The target is a GCN5-related N-acetyltransferase from Aquitalea. The site combines the exposed edge of its first β-strand, a neighboring helix and nearby loops. The binder is a 71-residue miniprotein.

Target sequence: MTIIIRPANYQDVPALTALTEEMGYPSDSQALSERLTMLLGSPDLHQLWVAEIEGEVAGWLHAFWRPLLESPAAVEIGGLAVGLRWRRRGAGRALVHVAERWARTKGATTVTLRAAIHRDEAPDFYQHQGYQLSPGQKTFRKQLGDTH

Starting binder: DDDDDDDVNVTFYFDETALVRDADGELKRYRVYGGIEFKLNDDGDVTEPSVVVVVAVDDDGVIVAVYEEVN

A model of the two together, with the target as the first chain:
């Protein structure tokens, strides 16, 4: 069986919408298309790949370049989804490998992610790929008003 | 495919900017695109030599290099 990994494009919007809703995020095809436009418009900062199996889009991965002042720059996996019918066929491993390759081309020495985001991603999947759990961090959030 | 199987065949198509040493020996930024074929094991490591075909294109769309390599 062969998995094809390629950059996402606008023809993928219906499949991306379905996969994103399946992972538990409410999805609106128009809103997703607008977010895709933002990602595709900055390819030096963001990459979005799809995995195809048997001519169908089976999964996607979003990775982004994350420079920091206080530590070396890294690439972060912002999201990964593999359709339920395509699980256990290696699409997730293939997508992660491609993200790691892209990170090397950027000169990053690490790839990071935050696994608490997704129920469809088991910690075992990443640990089997050589990822190590790092110390926990707290997330603080503030809603911003319009004018200030 | 509900088993443990292991290795998967991958074809990765890419289209990116890279530093390429051109025919004059100068290191320049080009658009490069092509495909890589490889096999991954269960740990995510490459287990077979990959086949790489890479095309480098200048700003006018002229092909300035083509590489094909089997590792």
């Amino acid at each position: 069986m062969t998995i094809i990994i390629r950059p996402a494009n606008y023809q993928d919007v219906p499949a991306l919408t379905a996969l994103t809703e399946e992972m538990g995020y409410p999805s609106d095809s128009q809103a997703l298309s607008e977010r895709l436009t933002m990602l595709l418009g900055s390819p030096d900062l963001h990459q979005l790949w799809v995995a195809e199996i048997e001519g169908e889009v089976a999964g996607w991965l979003h990775a982004f370049w994350r420079p920091l002042l206080e530590s070396p720059a890294a690439v972060e996996i912002g999201g990964l989804a593999v359709g339920l019918r395509w699980r256990r066929r290696g699409a997730g491993r293939a997508l992660v490998h491609v993200a790691e390759r892209w990170a090397r081309t950027k000169g990053a020495t690490t790839v990071t992610l935050r696994a608490a985001i997704h129920r469809d991603e088991a910690p075992d999947f990443y640990q089997h790929q050589g990822y190590q759990l790092s110390p926990g961090q707290k997330t603080f959030r503030k809603q911003l008003g319009d004018t200030h | 495919d509900d088993d443990d199987d292991d290795d998967v065949n991958v074809t990765f198509y890419f289209d990116e900017t890279a530093l390429v040493r051109d025919a004059d020996g100068e290191l320049k930024r080009y658009r490069v695109y092509g495909g890589i074929e490889f096999k991954l094991n269960d740990d995510g490591d490459v287990t077979e030599p990959s086949v790489v075909v890479v095309v480098a294109v200048d700003d006018d769309g002229v092909i300035v290099a083509v590489y094909e390599e089997v590792n």

All structures and outcomes here are computed predictions, so experiments might show something different. Each variant is built on the incumbent, the best design so far, and compared with it. Target residues are labeled as such; all others belong to the binder.

## Variant 1

The swaps are Asn9→Glu, Asp42→Asn and Gly44→Asn. Asn9, in the binder's first strand, rests against target Thr2 and pairs its backbone with target Ile3. The two loop residues only graze the target.

The predicted call is far worse. No reliable binding arrangement emerges, so contacts cannot show which swap is responsible.

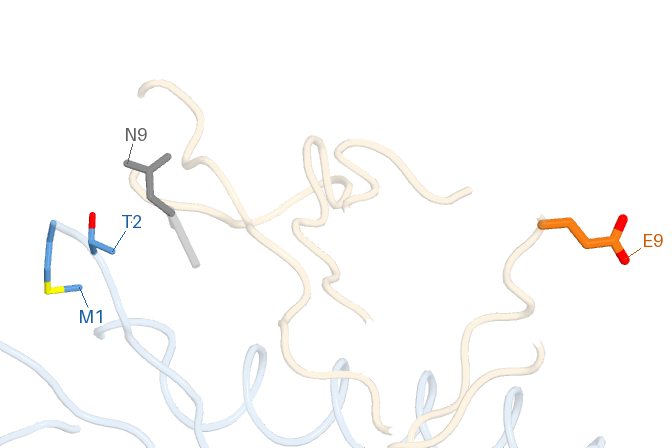
Asn9→Glu overlaid on the incumbent's pose, with the old side chain gray, the new one orange, and target Met1 and Thr2 blue. Here and below, any dashes link polar atoms that lie close in one sampled model; only those that persist from model to model count as bonds in the text.

## Variant 2

Val8→Ile, Tyr13→Leu and Leu40→Phe alter side chains that touch target Ile3, target Ile4, and target Ala94 and His97, respectively.

As a result of these swaps, predicted affinity is lost. The new residues keep those partners and Phe40 also reaches target Arg93, but the binder shifts, and Asp6 and Asn41 lose their hydrogen bonds to that arginine. The new shapes may fit only by displacing the binder.

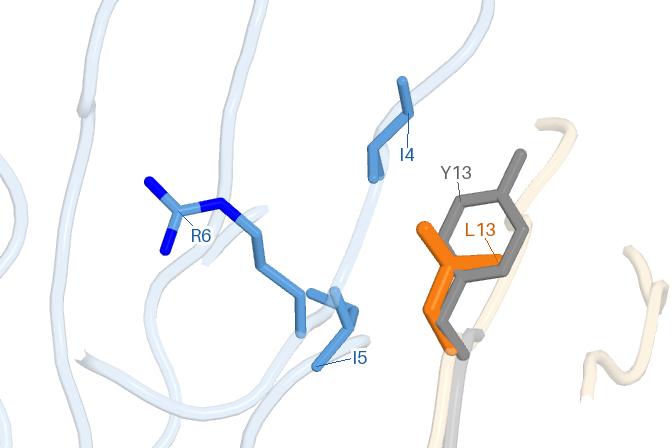
Tyr13→Leu beside target Ile4, Ile5 and Arg6.

## Variant 3

This variant combines Phe12→Ser, Phe14→Glu and Asn41→Glu. Phe12 lies against target Ile5, Val98 and Arg101, Phe14 brushes the same arginine, and Asn41 has a backbone hydrogen bond with target Arg93.

The computed effect on binding is strongly detrimental, and the binder cannot be placed with confidence. Removing two aromatic rings while adding charge to an already acidic binder may be too costly.

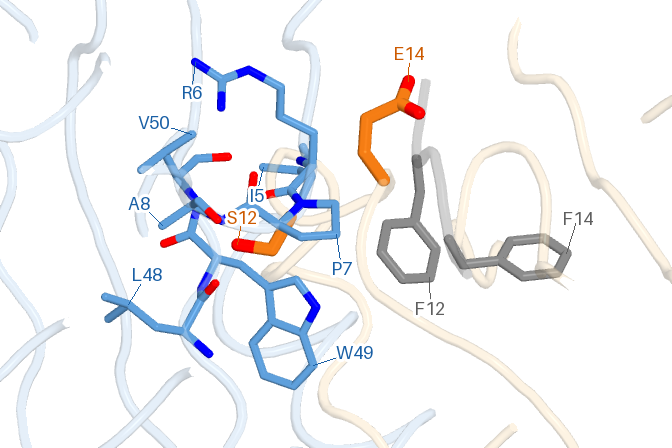
Phe12→Ser and Phe14→Glu overlaid on the incumbent's pose, near target Ile5, Arg6, Pro7 and Trp49.

## Variant 4

Val8→Ile comes with Glu37→Leu and Thr47→Val. Val8 touches target Ile3, while the others, in the second and third strands, have no lasting target contact.

Under these swaps, the interface is expected to become much weaker. No convincing complex forms, leaving the cause unexplained.

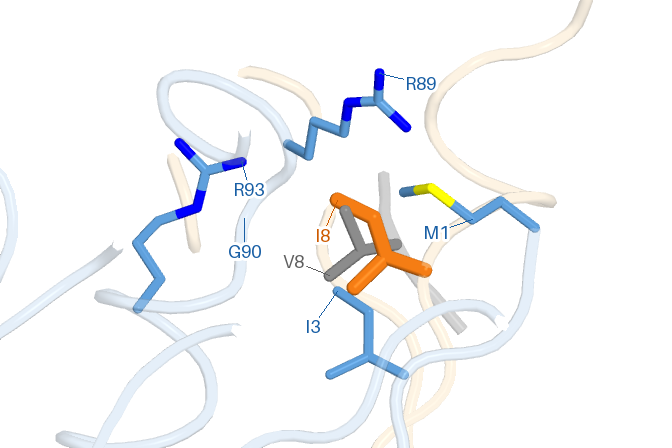
Val8→Ile near target Met1, Ile3 and Arg93.

## Variant 5

Phe12→Ala trims away the ring that meets target Ile5, Val98 and Arg101. Pro49→Glu replaces a third-strand residue with no steady partner on the target.

The predicted outcome is a gain of affinity, and both swaps enter the incumbent. Ala12 retains only target Ile5, while Glu49 hydrogen-bonds to target His97. The binder shifts, and Asn9 extends the backbone pairing to target Met1. A smaller side chain may let the strands settle together, and removing proline may improve the binder's sheet, but the contributions cannot be separated.

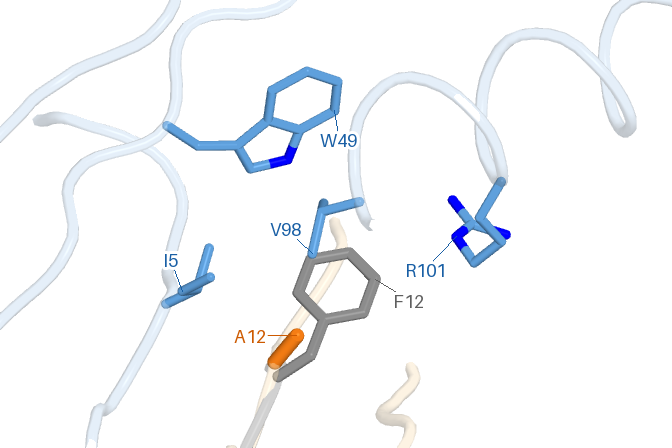
Phe12→Ala among target Ile5, Trp49, Val98 and Arg101.

## Variant 6

The swaps are Val8→Ile, Thr11→Ile and Asp15→Pro. Val8 touches target Met1 and Ile3, Thr11 pairs its backbone with target Ile3 and Ile5, and Asp15 skims target Pro7 and Gln47.

The computed call is far worse. Ile11 adds contact with target Ile4 and Pro15 with target Pro7, but the salt bridge from Glu16 to target Arg101 disappears, as does the hydrogen bond from Thr17 to target Asp44. The change at position 15 may misalign the residues that follow it.

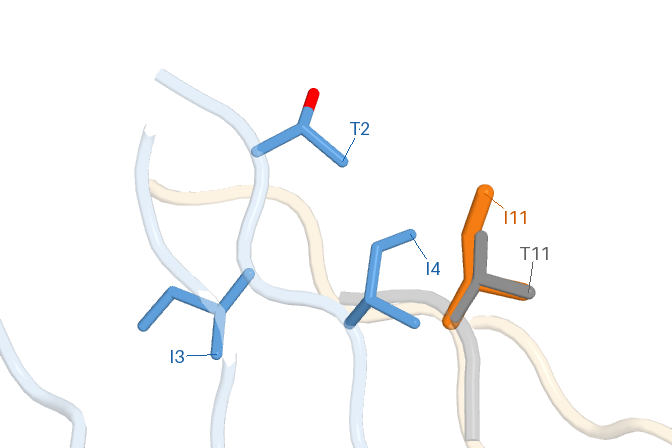
Thr11→Ile beside target Thr2, Ile3 and Ile4.

## Variant 7

Asp5→Met changes a loop residue that grazes target Met1. Phe38→Leu replaces a second-strand ring lying against Ala94, His97 and Val98 of the target helix.

As a result, much of the predicted affinity is lost. The binder finds no dependable placement, possibly because leucine covers the helix less fully than phenylalanine.

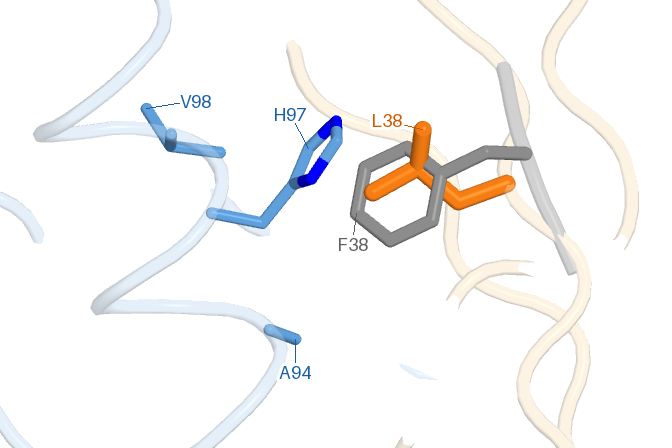
Phe38→Leu facing target Ala94, His97 and Val98.

## Variant 8

Here Val8→Ile joins Asp15→Phe and Leu40→Gln. Val8 meets target Met1 and Ile3, Asp15 lightly touches target Pro7 and Gln47, and Leu40 rests on target Gly90 and Arg93.

The modeled effect on binding is strongly detrimental. Phe15 reaches target Pro7 and Pro43, and Gln40 hydrogen-bonds to the backbone of target Gly90. However, target Arg101 loses Phe14 and Glu16 and pairs with Glu49 instead. The new contacts apparently do not repay that rearrangement.

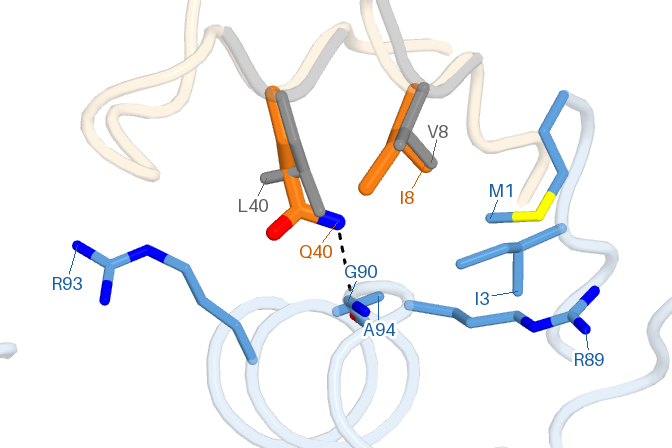
Leu40→Gln and Val8→Ile near target Met1, Ile3, Gly90, Arg93 and Ala94.

## Variant 9

This variant carries Arg29→His, Leu40→Gly and Glu49→Lys. Arg29 has no regular target contact, Leu40 covers target Gly90 and Arg93, and Glu49 hydrogen-bonds to target His97.

Under these swaps, the interface is predicted to become far weaker, with no trustworthy binding arrangement. Glycine removes a packing side chain, and lysine brings positive charge toward an arginine-bearing helix; either could contribute.

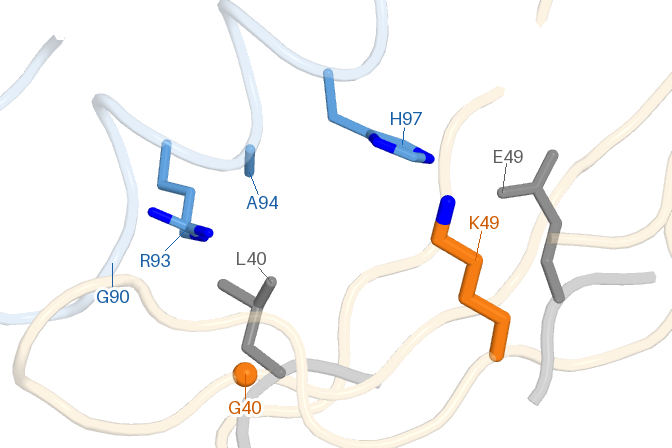
Leu40→Gly and Glu49→Lys near target Gly90, Arg93, Ala94 and His97.

## Variant 10

Tyr13→His and Phe38→Ile change two aromatic residues. Tyr13 lies across target Ile4 and Arg6, and Phe38 across target Ala94, His97 and Val98.

The predicted outcome is a loss of affinity. His13 keeps its backbone bond to target Ile5 but loses the side-chain packing, and Ile38 reaches only target His97. The smaller replacements probably bury less surface.

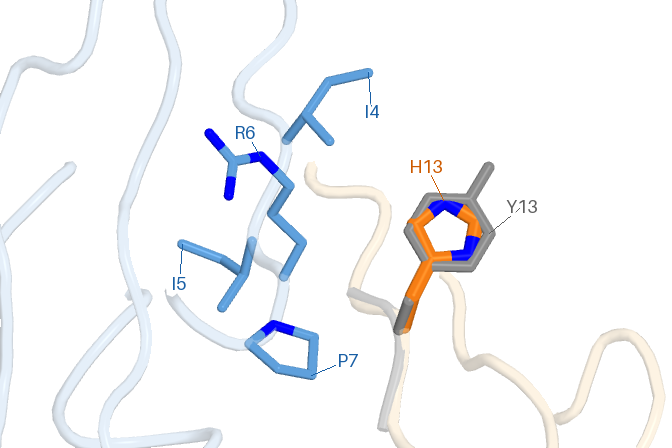
Tyr13→His beside target Ile4, Ile5, Arg6 and Pro7.

## Variant 11

The swaps are Phe14→Val and Glu16→Ile. Phe14 leans on target Arg101, while Glu16 forms a salt bridge with it and touches target Trp102.

The predicted call is far worse. Neither replacement holds a target contact, and Thr17 loses its bond to target Asp44. Glu49 takes up the salt bridge, which again seems a poor substitute for engaging the arginine from the first strand.

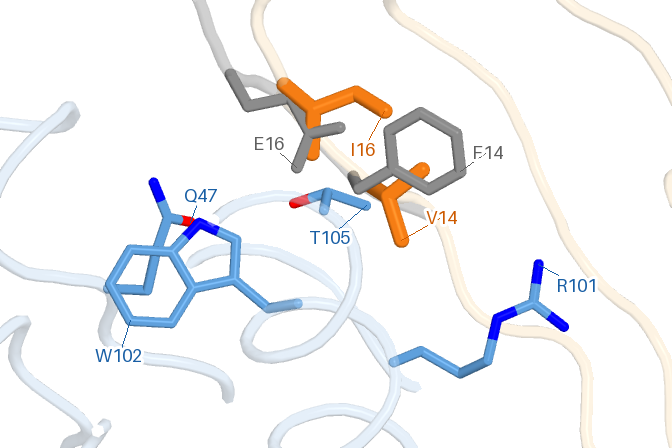
Glu16→Ile and Phe14→Val near target Arg101, Trp102 and Thr105.

## Variant 12

Thr17→Ile, Leu19→Tyr and Lys39→Arg come together. Of the old residues, only Thr17 has a steady contact, its hydrogen bond to target Asp44.

As a result of these swaps, predicted affinity is gained, and all three are carried forward. Ile17 nestles against target Pro43 and Asp44, while Tyr19 both touches and hydrogen-bonds to that aspartate. Arg39 stays out of steady contact. The likely benefit is broader coverage of this target loop, with the long tyrosine supplying a hydroxyl in place of threonine's.

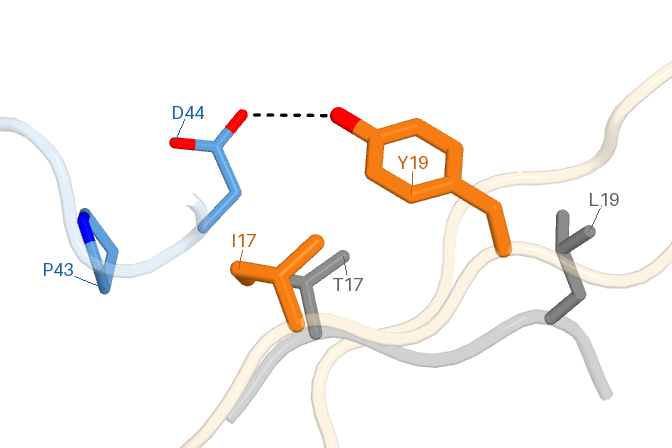
Thr17→Ile and Leu19→Tyr beside target Pro43 and Asp44.

## Variant 13

Asn9→Asp and Thr11→Ile both lie in the paired strand. The backbone of Asn9 bonds to target Met1 and Ile3, and that of Thr11 to target Ile3 and Ile5.

The computed effect on binding is about neutral, so the incumbent stays. Ile11 adds contact with target Ile4, and the backbone bonds persist, presumably because they do not require these particular side chains.

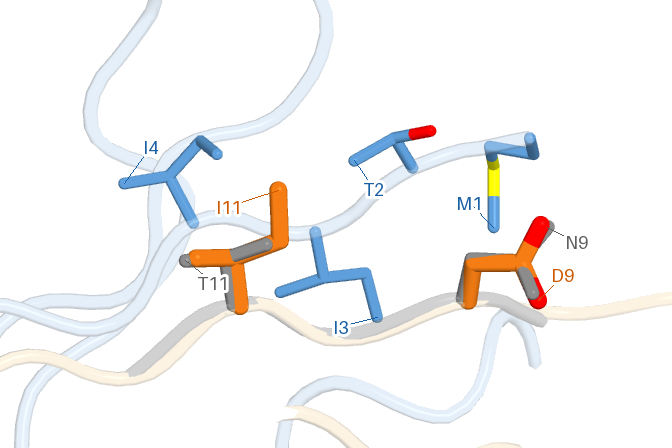
Thr11→Ile and Asn9→Asp along target Met1, Thr2, Ile3 and Ile4.

## Variant 14

The swaps are Val8→Ala, Ala12→Gly and Glu16→Phe. Val8 touches target Met1 and Ile3, Ala12 touches target Ile5, and Glu16 engages target Arg101 and Trp102.

Under these swaps, the interface is expected to become weaker. Ala8 loses target Met1, and Gly12 scarcely reaches the target. Phe16 meets target Trp102 and Thr105 but cannot form a salt bridge, and Tyr19 loses its hydrogen bond to target Asp44. Thinner packing and lost polar contacts may both matter.

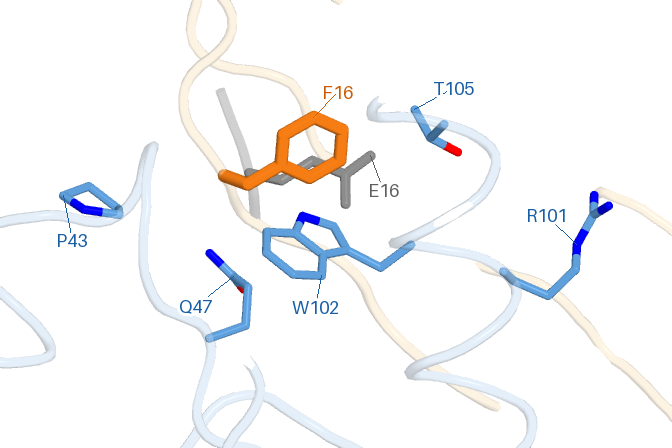
Glu16→Phe near target Arg101, Trp102 and Thr105.

## Variant 15

Thr11→Ile now accompanies Ala18→Gln and Gly35→Val. Thr11 pairs with target Ile3 and Ile5, while the other two lack lasting target contacts.

The predicted outcome is a gain of affinity, and this variant becomes the incumbent. Ile11 keeps the pairing and lies against target Thr2 and Ile4. Gln18 brushes target Thr105, to which Glu16 gains a hydrogen bond. Val35 makes no steady contact but may stiffen the second strand. Since Ile11 brings no clear gain in variant 13, its companions here probably contribute.

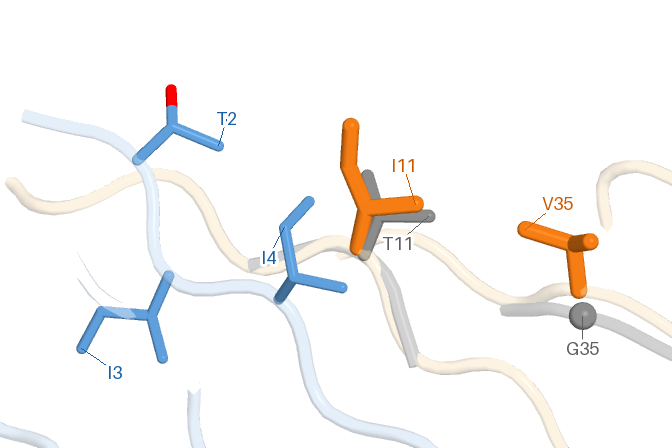
Thr11→Ile and Gly35→Val, shown with target Thr2, Ile3 and Ile4.

## Variant 16

This variant combines Asn9→Asp, Val20→Gly and Lys28→Arg. Asn9 pairs with target Met1 and Ile3, and the others have no consistent target partner.

The predicted call is no real difference, and the incumbent stays. Asp9 preserves the backbone bonds, while Gly20 and Arg28 remain outside the interface, which may explain the tolerance.

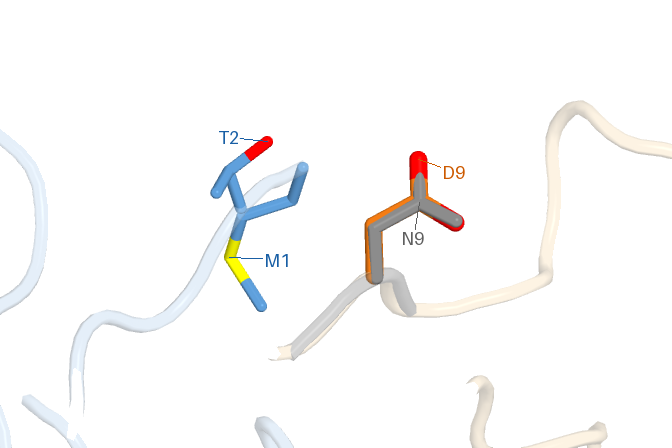
Asn9→Asp beside target Met1 and Thr2.

## What the target wants

The best design is variant 15, which includes the swaps from variants 5 and 12 and is predicted to bind far better than the start.

Final binder: DDDDDDDVNVIAYFDEIQYVRDADGELKRYRVYGVIEFRLNDDGDVTEESVVVVVAVDDDGVIVAVYEEVN

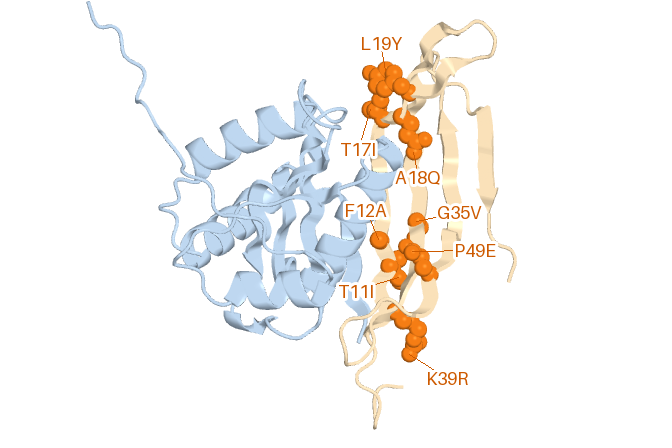
The final complex, with the target pale blue, the binder pale orange and side chains that differ from the start as orange spheres.

The predictions favor a binder that extends the target's sheet, with the backbones of positions 9, 11 and 13 bonded to target Met1, Ile3 and Ile5. Along this strand they favor valine at 8, alanine at 12 and tyrosine at 13. Isoleucine fits at 11, and position 9 accepts asparagine or aspartate.

Against the target helix, the favored arrangement has aromatic Phe38 and aliphatic Leu40 for packing, Glu49 bonded to target His97, and Phe14 and acidic Glu16 holding target Arg101. Hydrophobic Ile17 and hydrogen-bonding Tyr19 cover the target loop at Pro43 and Asp44.

The predictions disfavor shrinking the rings at 13, 14 or 38, and every variant seen to break the salt bridge between Glu16 and target Arg101 fares worse. So do those with isoleucine at 8, proline or phenylalanine at 15, or a replacement for Leu40. Because no swap is tested alone, these preferences are inferences from combinations.